Designing a minibinder against the Prp protease: mutations at the interface, one trial at a time

The residue to notice on this target is a methionine. It sits on a helix, surrounded by small and polar neighbors, and it offers a binder a flexible, greasy side chain to cover. The target is Prp, the ribosomal processing cysteine protease from Eubacteriales (the sequence may be one domain of it), which trims a ribosomal protein. The structures and binding changes described here are a computational model's predictions; nobody has observed them in an experiment.

Target sequence: MTKIRFTLKSGQPVSFLMEGHAGAGLSGNDIVCAALSSAAYMAANTITDVMGVRADAAVSDARFSLSLPDDTPREAIQVMEGLRLHFVQLEDQYPASIQLENTEV
Starting binder sequence: SREAAFKEYKEKLRLFATESEQARKIARPLLSYVSSLLSSEGFRKLNDEQTEKLIRVFSNAADQLKEAFEAQKES

The two are predicted to dock like this:
Amino acid sequence: MTKIRFTLKSGQPVSFLMEGHAGAGLSGNDIVCAALSSAAYMAANTITDVMGVRADAAVSDARFSLSLPDDTPREAIQVMEGLRLHFVQLEDQYPASIQLENTEV
Amino acid sequence: SREAAFKEYKEKLRLFATESEQARKIARPLLSYVSSLLSSEGFRKLNDEQTEKLIRVFSNAADQLKEAFEAQKES
């Protein structure tokens, strides 16, 4: 089970936190975990490396988070929203493996 | 060229989608997300340096999925 929480500000995602070992065991849900991780890294690196946004990214044991600063350009917010919608689609395909939550602040 | 690099990335995902039902369920949403990003105004305005970085980011994501899928096949 991988738990994902997006924090929304005025309906726009400004951070996510990904927790859990979706890929426990090579023959189990490894591909689901890889699908989540690759998309999350793709979005984060696009925002930080490609767009140059100084976002707070943190990776530790079974945790990955990204927090956008208040002055994040609209294009980077759109990358984050695209990621959120992508995870909604993956959750629909793998409801036993993914728990997605959205929290307005 | 820029267009050739992104076309190759999309073709890689399309071929991956034909390998199994599980691969299709993963690749189709990712293709949709990538296509949406590439058609957005922010991505169309990238300079050459930013475009090169984006190609590397996309390539790395595709490689991660391929590696994970191949590891699962060893079952």
């Amino acid at each position: 089970m991988t738990k994902i929480r997006f924090t929304l500000k005025s309906g726009q995602p400004v951070s996510f936190l990904m927790e859990g070992h979706a890929g426990a065991g090579l023959s189990g849900n490894d591909i689901v975990c890889a699908a989540l991780s690759s998309a999350a890294y793709m979005a984060a690196n696009t925002i930080t490396d490609v767009m140059g946004v100084r976002a707070d990214a943190a990776v530790s044991d079974a945790r990955f988070s990204l927090s956008l600063p208040d002055d994040t350009p609209r294009e980077a917010i759109q990358v984050m929203e695209g990621l959120r919608l992508h995870f909604v689609q993956l959750e629909d395909q793998y409801p036993a493996s993914i728990q997605l939550e959205n929290t307005e602040v | 060229s820029r267009e050739a690099a992104f076309k190759e990335y999309k073709e890689k995902l399309r071929l991956f989608a034909t390998e199994s039902e599980q691969a299709r369920k993963i690749a189709r949403p990712l293709l949709s997300y990538v296509s949406s990003l590439l058609s957005s105004e922010g991505f169309r305005k990238l300079n050459d340096e930013q475009t090169e970085k984006l190609i590397r980011v996309f390539s790395n994501a595709a490689d991660q999925l391929k590696e994970a899928f191949e590891a699962q096949k060893e079952s």

That methionine is the target's M42. In the starting design, the binder's helix 2 covers it with L30, Y33 and V34, and helix 4 with V57, F58 and A61. Helix 2 also reaches the target's H86, Q89 and Q93. Further along helix 4, L65 and F69 meet A34, A35, S38 and I31, while L46, Q50, K53 and L54 gather around V50. Mutations are written old residue, position, new residue, and each trial is compared with the running best, which at first is this starting design.

Trial 1 is I26W + S75Q. The effect of I26W + S75Q on binding, judged against the running best, is predicted to be a large reduction. On helix 2 of the binder, I26 fits against the target's I31 and A35, while S75, at the chain's end, only grazes S27. The model has no reliable placement for the mutant, so its new contacts are unknown. Tryptophan may simply be too big for the isoleucine's place. The starting design remains the running best.

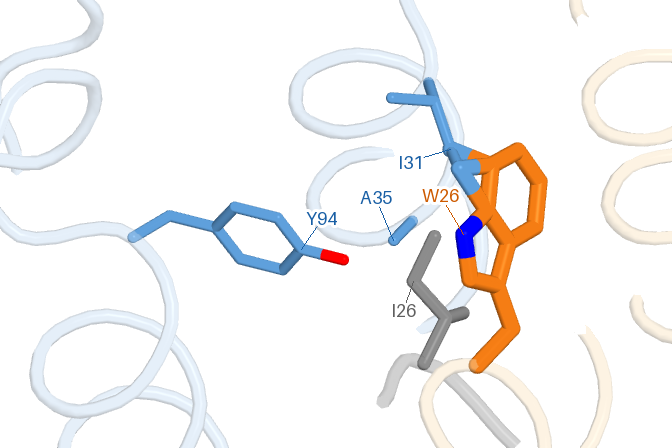
Close-up of I26W with the target's I31, A35 and Y94; the old side chain is gray, the new one orange and the target's residues blue. Only one of the repeated predictions is pictured each time, with dashes for its possible hydrogen bonds; the text goes by what most predictions agree on, which may be fewer bonds.

Trial 2 is V57H + A68V, both on helix 4. Introducing the pair into the binder is predicted to lower its affinity for the target by a wide margin. V57 covers M42 and N45; H57 keeps N45 and hydrogen-bonds to D49, but gives up M42. V68 touches N29, I31 and A34 more fully than A68 did, and K53 gains a salt bridge with D49, while Q64 loses S38. A likely reason is that a polar histidine is a poor replacement for valine beside M42. The running best is unchanged.

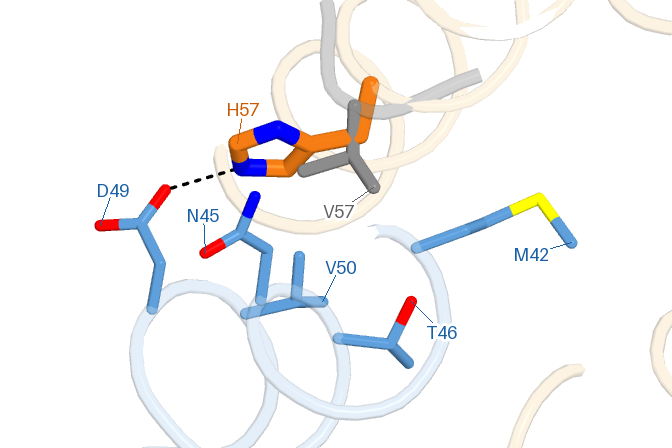
Close-up of V57H with the target's M42, N45, T46, D49 and V50.

Trial 3 is E41P + L46T + A61L. The combination was evaluated for its effect on binding to the target, and the predicted call is strongly unfavorable. E41 on helix 3 sits loosely near R74, L46 in the following loop rests on V50, and A61 on helix 4 lies against M42. The mutant's pose is too uncertain to read. Proline commonly disrupts helices, which may contribute, but the three mutations can't be separated. None is kept.

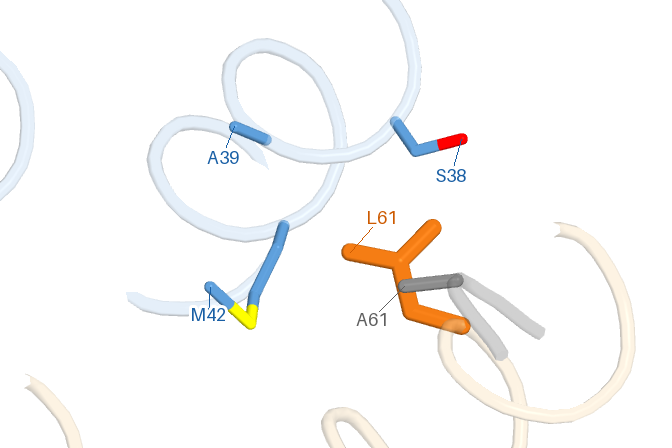
Close-up of A61L with the target's S38, A39 and M42.

Trial 4 is Q50L + Q64G, on helix 4. Basically, Q50L + Q64G pushes binding sharply downward in the model. The side chain of Q50 hydrogen-bonds to the backbone of V50, and Q64 lies on S38. Leucine can't make that hydrogen bond and glycine has no side chain to offer S38, so both changes plausibly cost something. The mutant's own contacts can't be trusted, and the starting design stays in place.

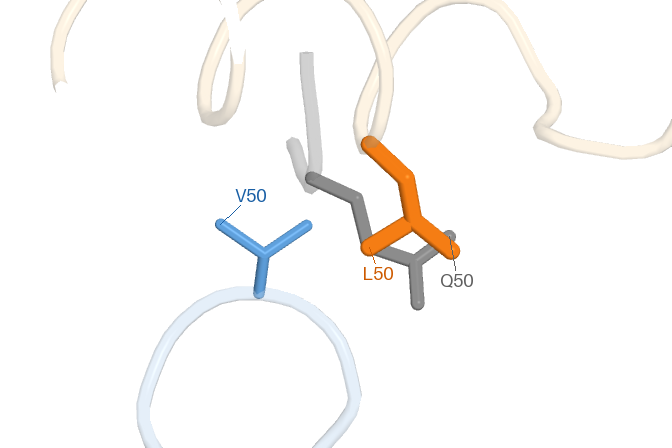
Close-up of Q50L with the target's V50.

Trial 5 is Y9R + I26Y. The effect of Y9R + I26Y on binding, judged against the running best, is a large reduction by prediction. Y9 on helix 1 makes only slight contact with M42, while I26 again starts out against I31 and A35. The model doesn't settle on a placement for the mutant. As with tryptophan, a bulky aromatic may not suit position 26, though Y9R could share the blame. Neither mutation is carried forward.

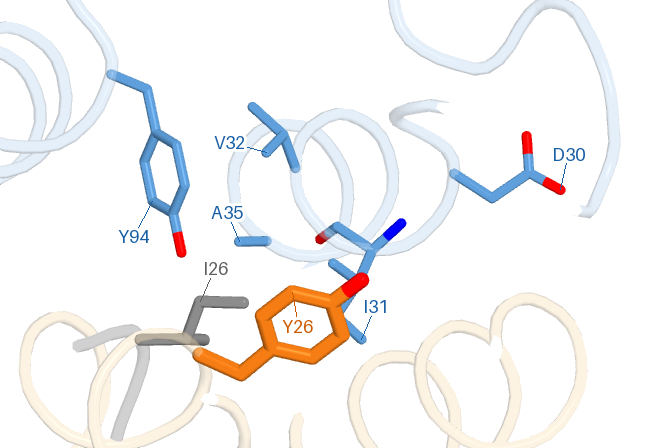
Close-up of I26Y, laid onto the earlier design's pose, with the target's D30, I31, V32, A35 and Y94.

Trial 6 is L15Q + K25I. Introducing L15Q + K25I into the binder lowers its predicted affinity for the target, and by a lot. L15 on helix 1 has no lasting contact with the target, so its replacement may matter more to the binder's own fold. K25 on helix 2 lies along Q93. With no dependable pose for the mutant, the contacts don't say which mutation does the damage. The running best stands.

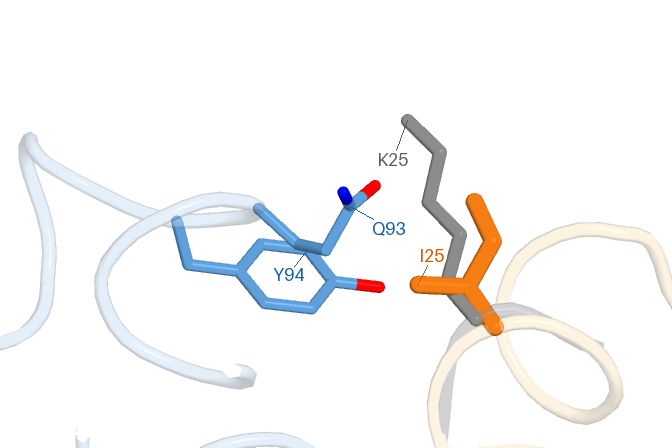
Close-up of K25I with the target's Q93 and Y94.

Trial 7 is Y33W + Q64M. The pair was evaluated for its effect on binding to the target, and the predicted call is favorable. Y33 on helix 2 touches M42, G82, L83 and H86, and its side chain hydrogen-bonds to the backbones of V79 and L83. W33 loses those hydrogen bonds but adds A39 and A43 to its packing. On helix 4, M64 reaches S37 and Y41 as well as S38. The broader nonpolar cover probably outweighs the lost hydrogen bonds, though the two mutations aren't separated. Both are carried forward in the new running best.

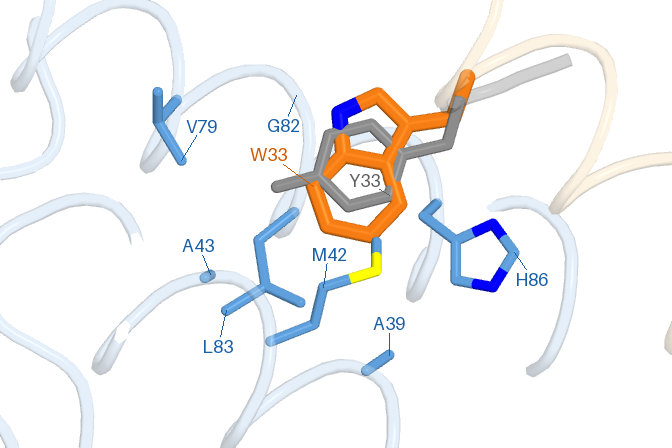
Close-up of Y33W with the target's A39, M42, A43, V79, G82, L83 and H86.

Trial 8 is K25F + E74A. Basically, K25F + E74A pushes binding downward, according to the model. In the running best, the backbone of K25 hydrogen-bonds to Q93. F25 lies on Q93 but no longer makes that bond, a plausible cost. E74, near the end of helix 4, has no steady contact before or after, and P29 gains packing on H86. The running best keeps K25 and E74.

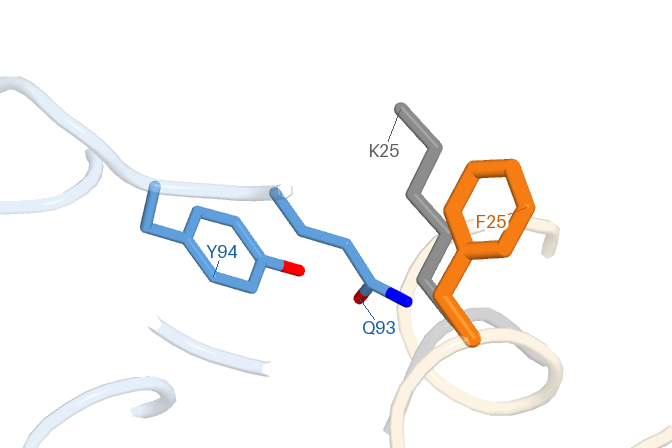
Close-up of K25F with the target's Q93 and Y94.

Trial 9 is K10G + P29V + L46F. The effect of K10G + P29V + L46F on binding, judged against the running best, is a predicted reduction. V29 on helix 2 sits more firmly on H86 and Q89 than P29 did, and F46 adds M51 to V50. K10 on helix 1 touches nothing on the target, but glycine there may loosen the helix. The backbone hydrogen bond from K25 to Q93 also disappears. The contacts alone don't settle the cause, and all three mutations are dropped.

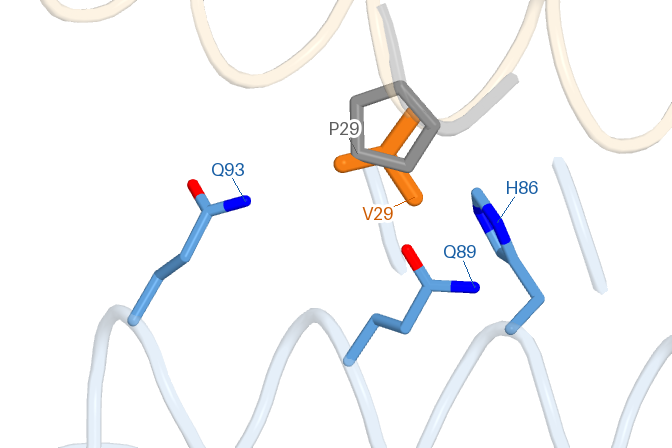
Close-up of P29V with the target's H86, Q89 and Q93.

Trial 10 is R2A + V57N + A71K. Introducing R2A + V57N + A71K into the binder is expected to lower its affinity for the target. N57 still covers M42 and hydrogen-bonds to T46 and to the backbone of M42, but no longer packs on N45. R2 has no steady contact in either form, and K71 merely brushes G28 and N29. As with histidine, a polar side chain at 57 seems a poor trade for valine, even with new hydrogen bonds. The running best is unchanged.

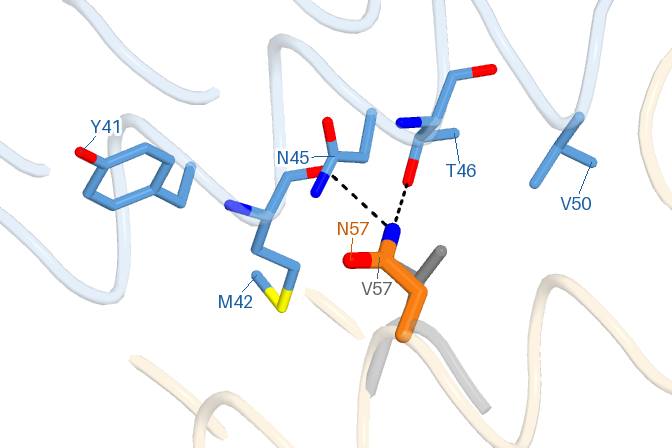
Close-up of V57N with the target's Y41, M42, N45, T46 and V50.

Trial 11 is K7A + L15A + V57I. The set was evaluated for its effect on binding to the target, and the predicted call is neutral. I57 covers M42 and N45 just as V57 does, which fits the idea that this spot accepts a branched, greasy side chain. K7 and L15 on helix 1 have no steady target contacts, before or after. K53 gains a hydrogen bond to the backbone of D49, with no visible benefit. With nothing gained overall, the running best keeps its original residues.

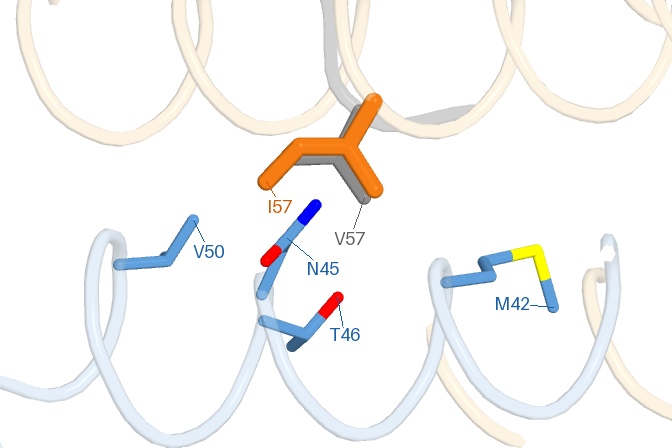
Close-up of V57I with the target's M42, N45, T46 and V50.

Trial 12 is L30W + Q50M + F69Y. Basically, L30W + Q50M + F69Y pushes binding steeply downward in the prediction. W30 on helix 2 touches S38, A39 and M42 in addition to H86, so it gains contact. On helix 4, however, M50 packs on V50 without the hydrogen bond Q50 made to its backbone, and Y69 has only a light hold on I31. K25 loses its backbone hydrogen bond to Q93, and A61 loses S38. Those losses may outweigh the tryptophan's gains. None of the three is kept.

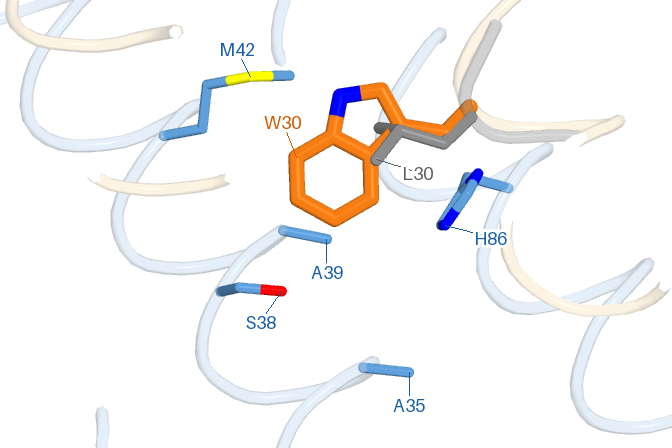
Close-up of L30W with the target's A35, S38, A39, M42 and H86.

Trial 13 is Q22P + T51K. The effect of Q22P + T51K on binding, judged against the running best, is an improvement by prediction. It isn't obvious from the contacts. Q22, on helix 2, gives up packing on I31 and a side-chain hydrogen bond to the backbone of G28, while P22 only skims Y94. K51 has no steady target contact. Elsewhere, E41 forms a salt bridge with R74 and Q50 packs on V50, but K45 comes near the like-charged R74, K25 loses its backbone hydrogen bond and L37 loses V79. Both mutations are carried forward.

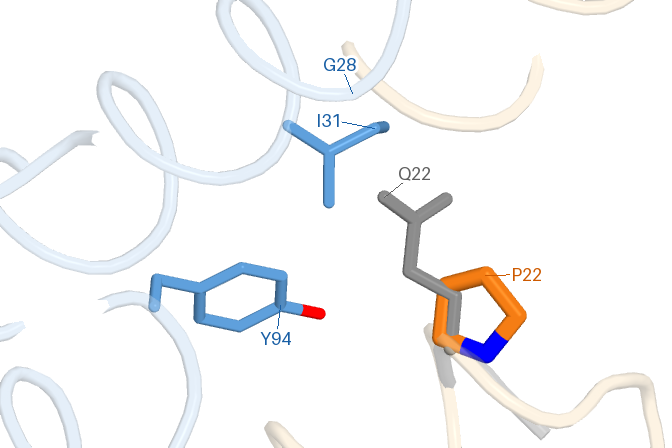
Close-up of Q22P with the target's G28, I31 and Y94.

Trial 14 is L65A + F69L, on helix 4. Introducing L65A + F69L into the binder lowers its modelled affinity for the target considerably. L65 covers A34 and A35, and F69 covers I31. Both replacements are smaller, so lost nonpolar surface is the likely problem, although the mutant has no trustworthy pose and the two effects can't be told apart. L65 and F69 stay.

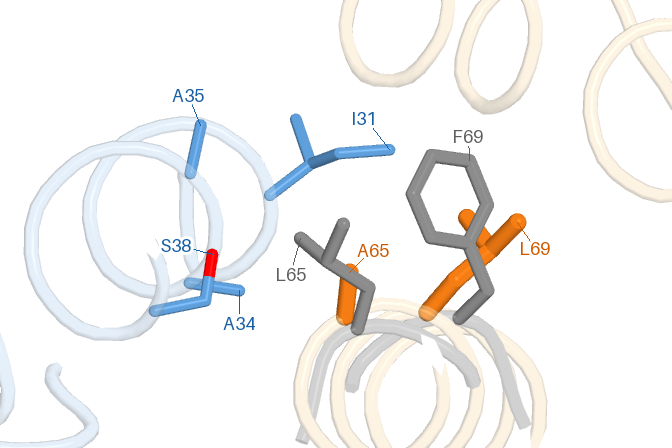
Close-up of L65A and F69L with the target's I31, A34, A35 and S38.

Trial 15 is G42I + K53H. The pair was evaluated for its effect on binding to the target, and the predicted call is strongly unfavorable. G42 on helix 3 lies near E75 with little real contact, and K53 on helix 4 rests on V50. Isoleucine is far bulkier than glycine and may not fit, but the pose is unreliable and K53H could also be at fault. The running best holds.

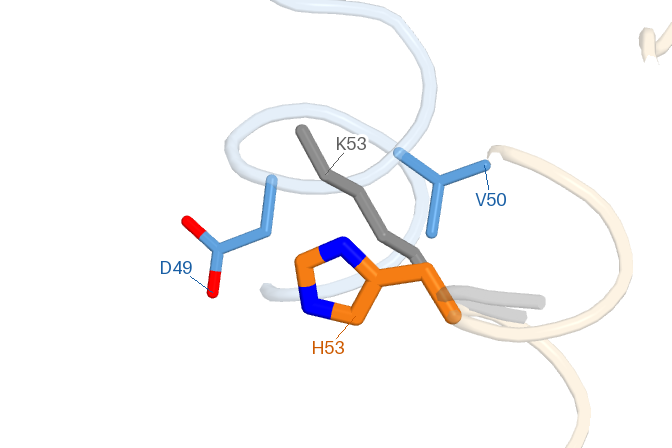
Close-up of K53H with the target's D49 and V50.

Trial 16 is K25F + P29V + F69E. Basically, K25F + P29V + F69E pushes binding upward, as the model sees it. F25 keeps Q93 and Y94 and adds L90, while V29 adds H86 to Q89. E69 has only a faint touch on I31, but F16 on helix 1 now packs there, and V34 regains M42. The E41 salt bridge with R74 is lost, as are Q50's packing on V50 and M64's contact with S37. Greater nonpolar contact along helix 2 is a reasonable explanation, without proving that each mutation helps. All three are carried forward.

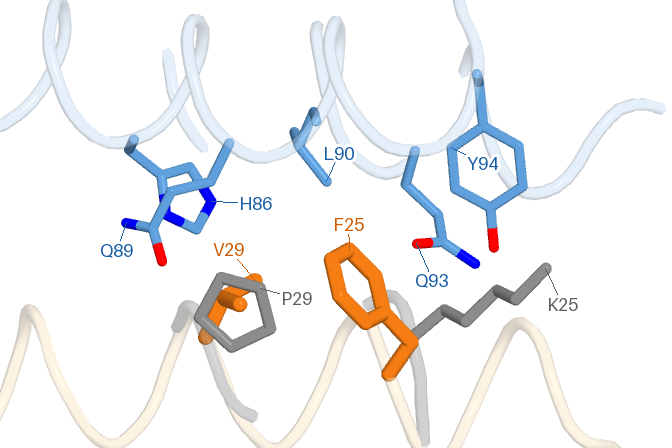
Close-up of K25F and P29V with the target's H86, Q89, L90, Q93 and Y94.

Trial 17 is F16V + F25V. The effect of F16V + F25V on binding, judged against the running best, is a large predicted reduction. F16 covers I31, and F25 spans L90, Q93 and Y94. Valine is much smaller than phenylalanine and probably can't cover the same surface. The model gives no firm pose, so the two losses remain entangled. Both phenylalanines stay.

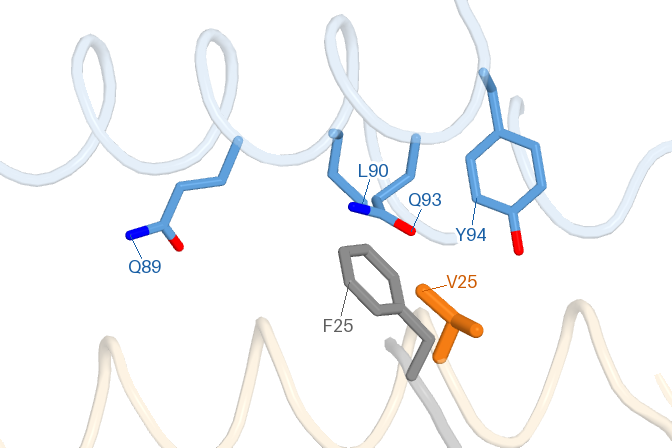
Close-up of F25V with the target's Q89, L90, Q93 and Y94.

Trial 18 is F58Y + S75Y. Introducing F58Y + S75Y into the binder greatly lowers its affinity for the target, by the model's estimate. Y58 on helix 4 still packs on M42, and Y75 picks up N29. Yet W33 loses A39, V34 loses M42 and A61 loses S38. The added hydroxyl on Y58 may sit badly in a greasy setting, but the contacts don't prove it. Neither mutation is kept.

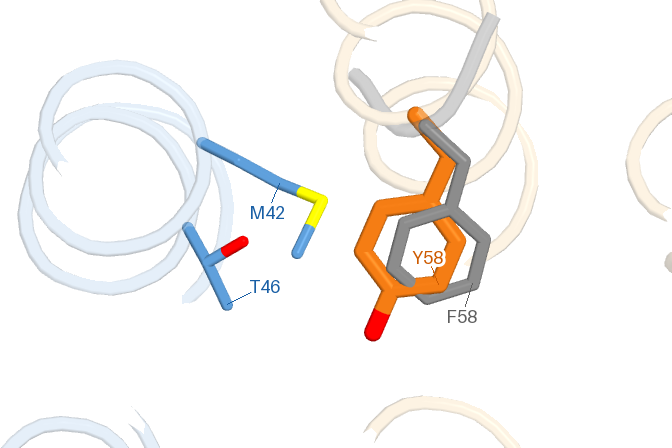
Close-up of F58Y with the target's M42 and T46.

The overall best is therefore the design from trial 16, predicted to bind far better than the starting design. It carries Q22P, K25F, P29V, Y33W, T51K, Q64M and F69E.

Final binder sequence: SREAAFKEYKEKLRLFATESEPARFIARVLLSWVSSLLSSEGFRKLNDEQKEKLIRVFSNAADMLKEAEEAQKES

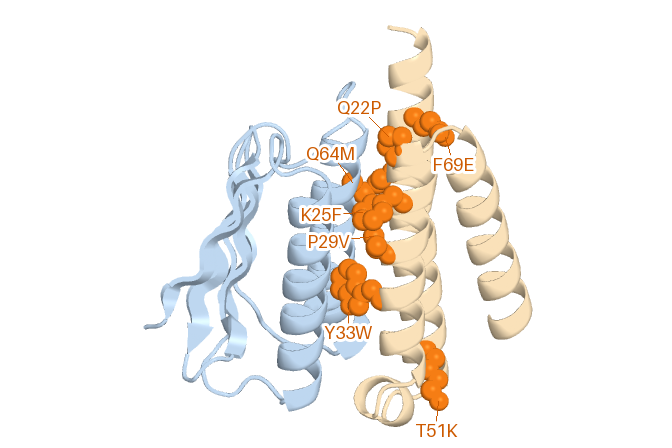
The whole final complex, with the target in pale blue, the binder in pale orange and the side chains that differ from the start as orange spheres.

So what does this target want from a binder? The predictions favor nonpolar cover over M42: W33 on helix 2, with L30 and V34 beside it, facing V57, F58 and A61 on helix 4. Position 57 gives the clearest lesson, since isoleucine is tolerated while histidine and asparagine come with losses. Near H86, L90, Q93 and Y94, F25 and V29 look good together, but each also appears in a losing combination, so their value seems to depend on context. At the I31, A34 and A35 end, keep I26 and L65, and be wary of large aromatics at 26. F16 seems worth keeping too, while position 69 is less clear: tyrosine and leucine appear in losing sets, glutamate in a winning one. Around V50, the predictions favor leucine at 46 and a glutamine at 50 that can hydrogen-bond to the backbone; both replacements tried at each position came with losses, always alongside other mutations. Avoid trading greasy contacts for polar ones near M42, and don't assume that more contacts mean better binding.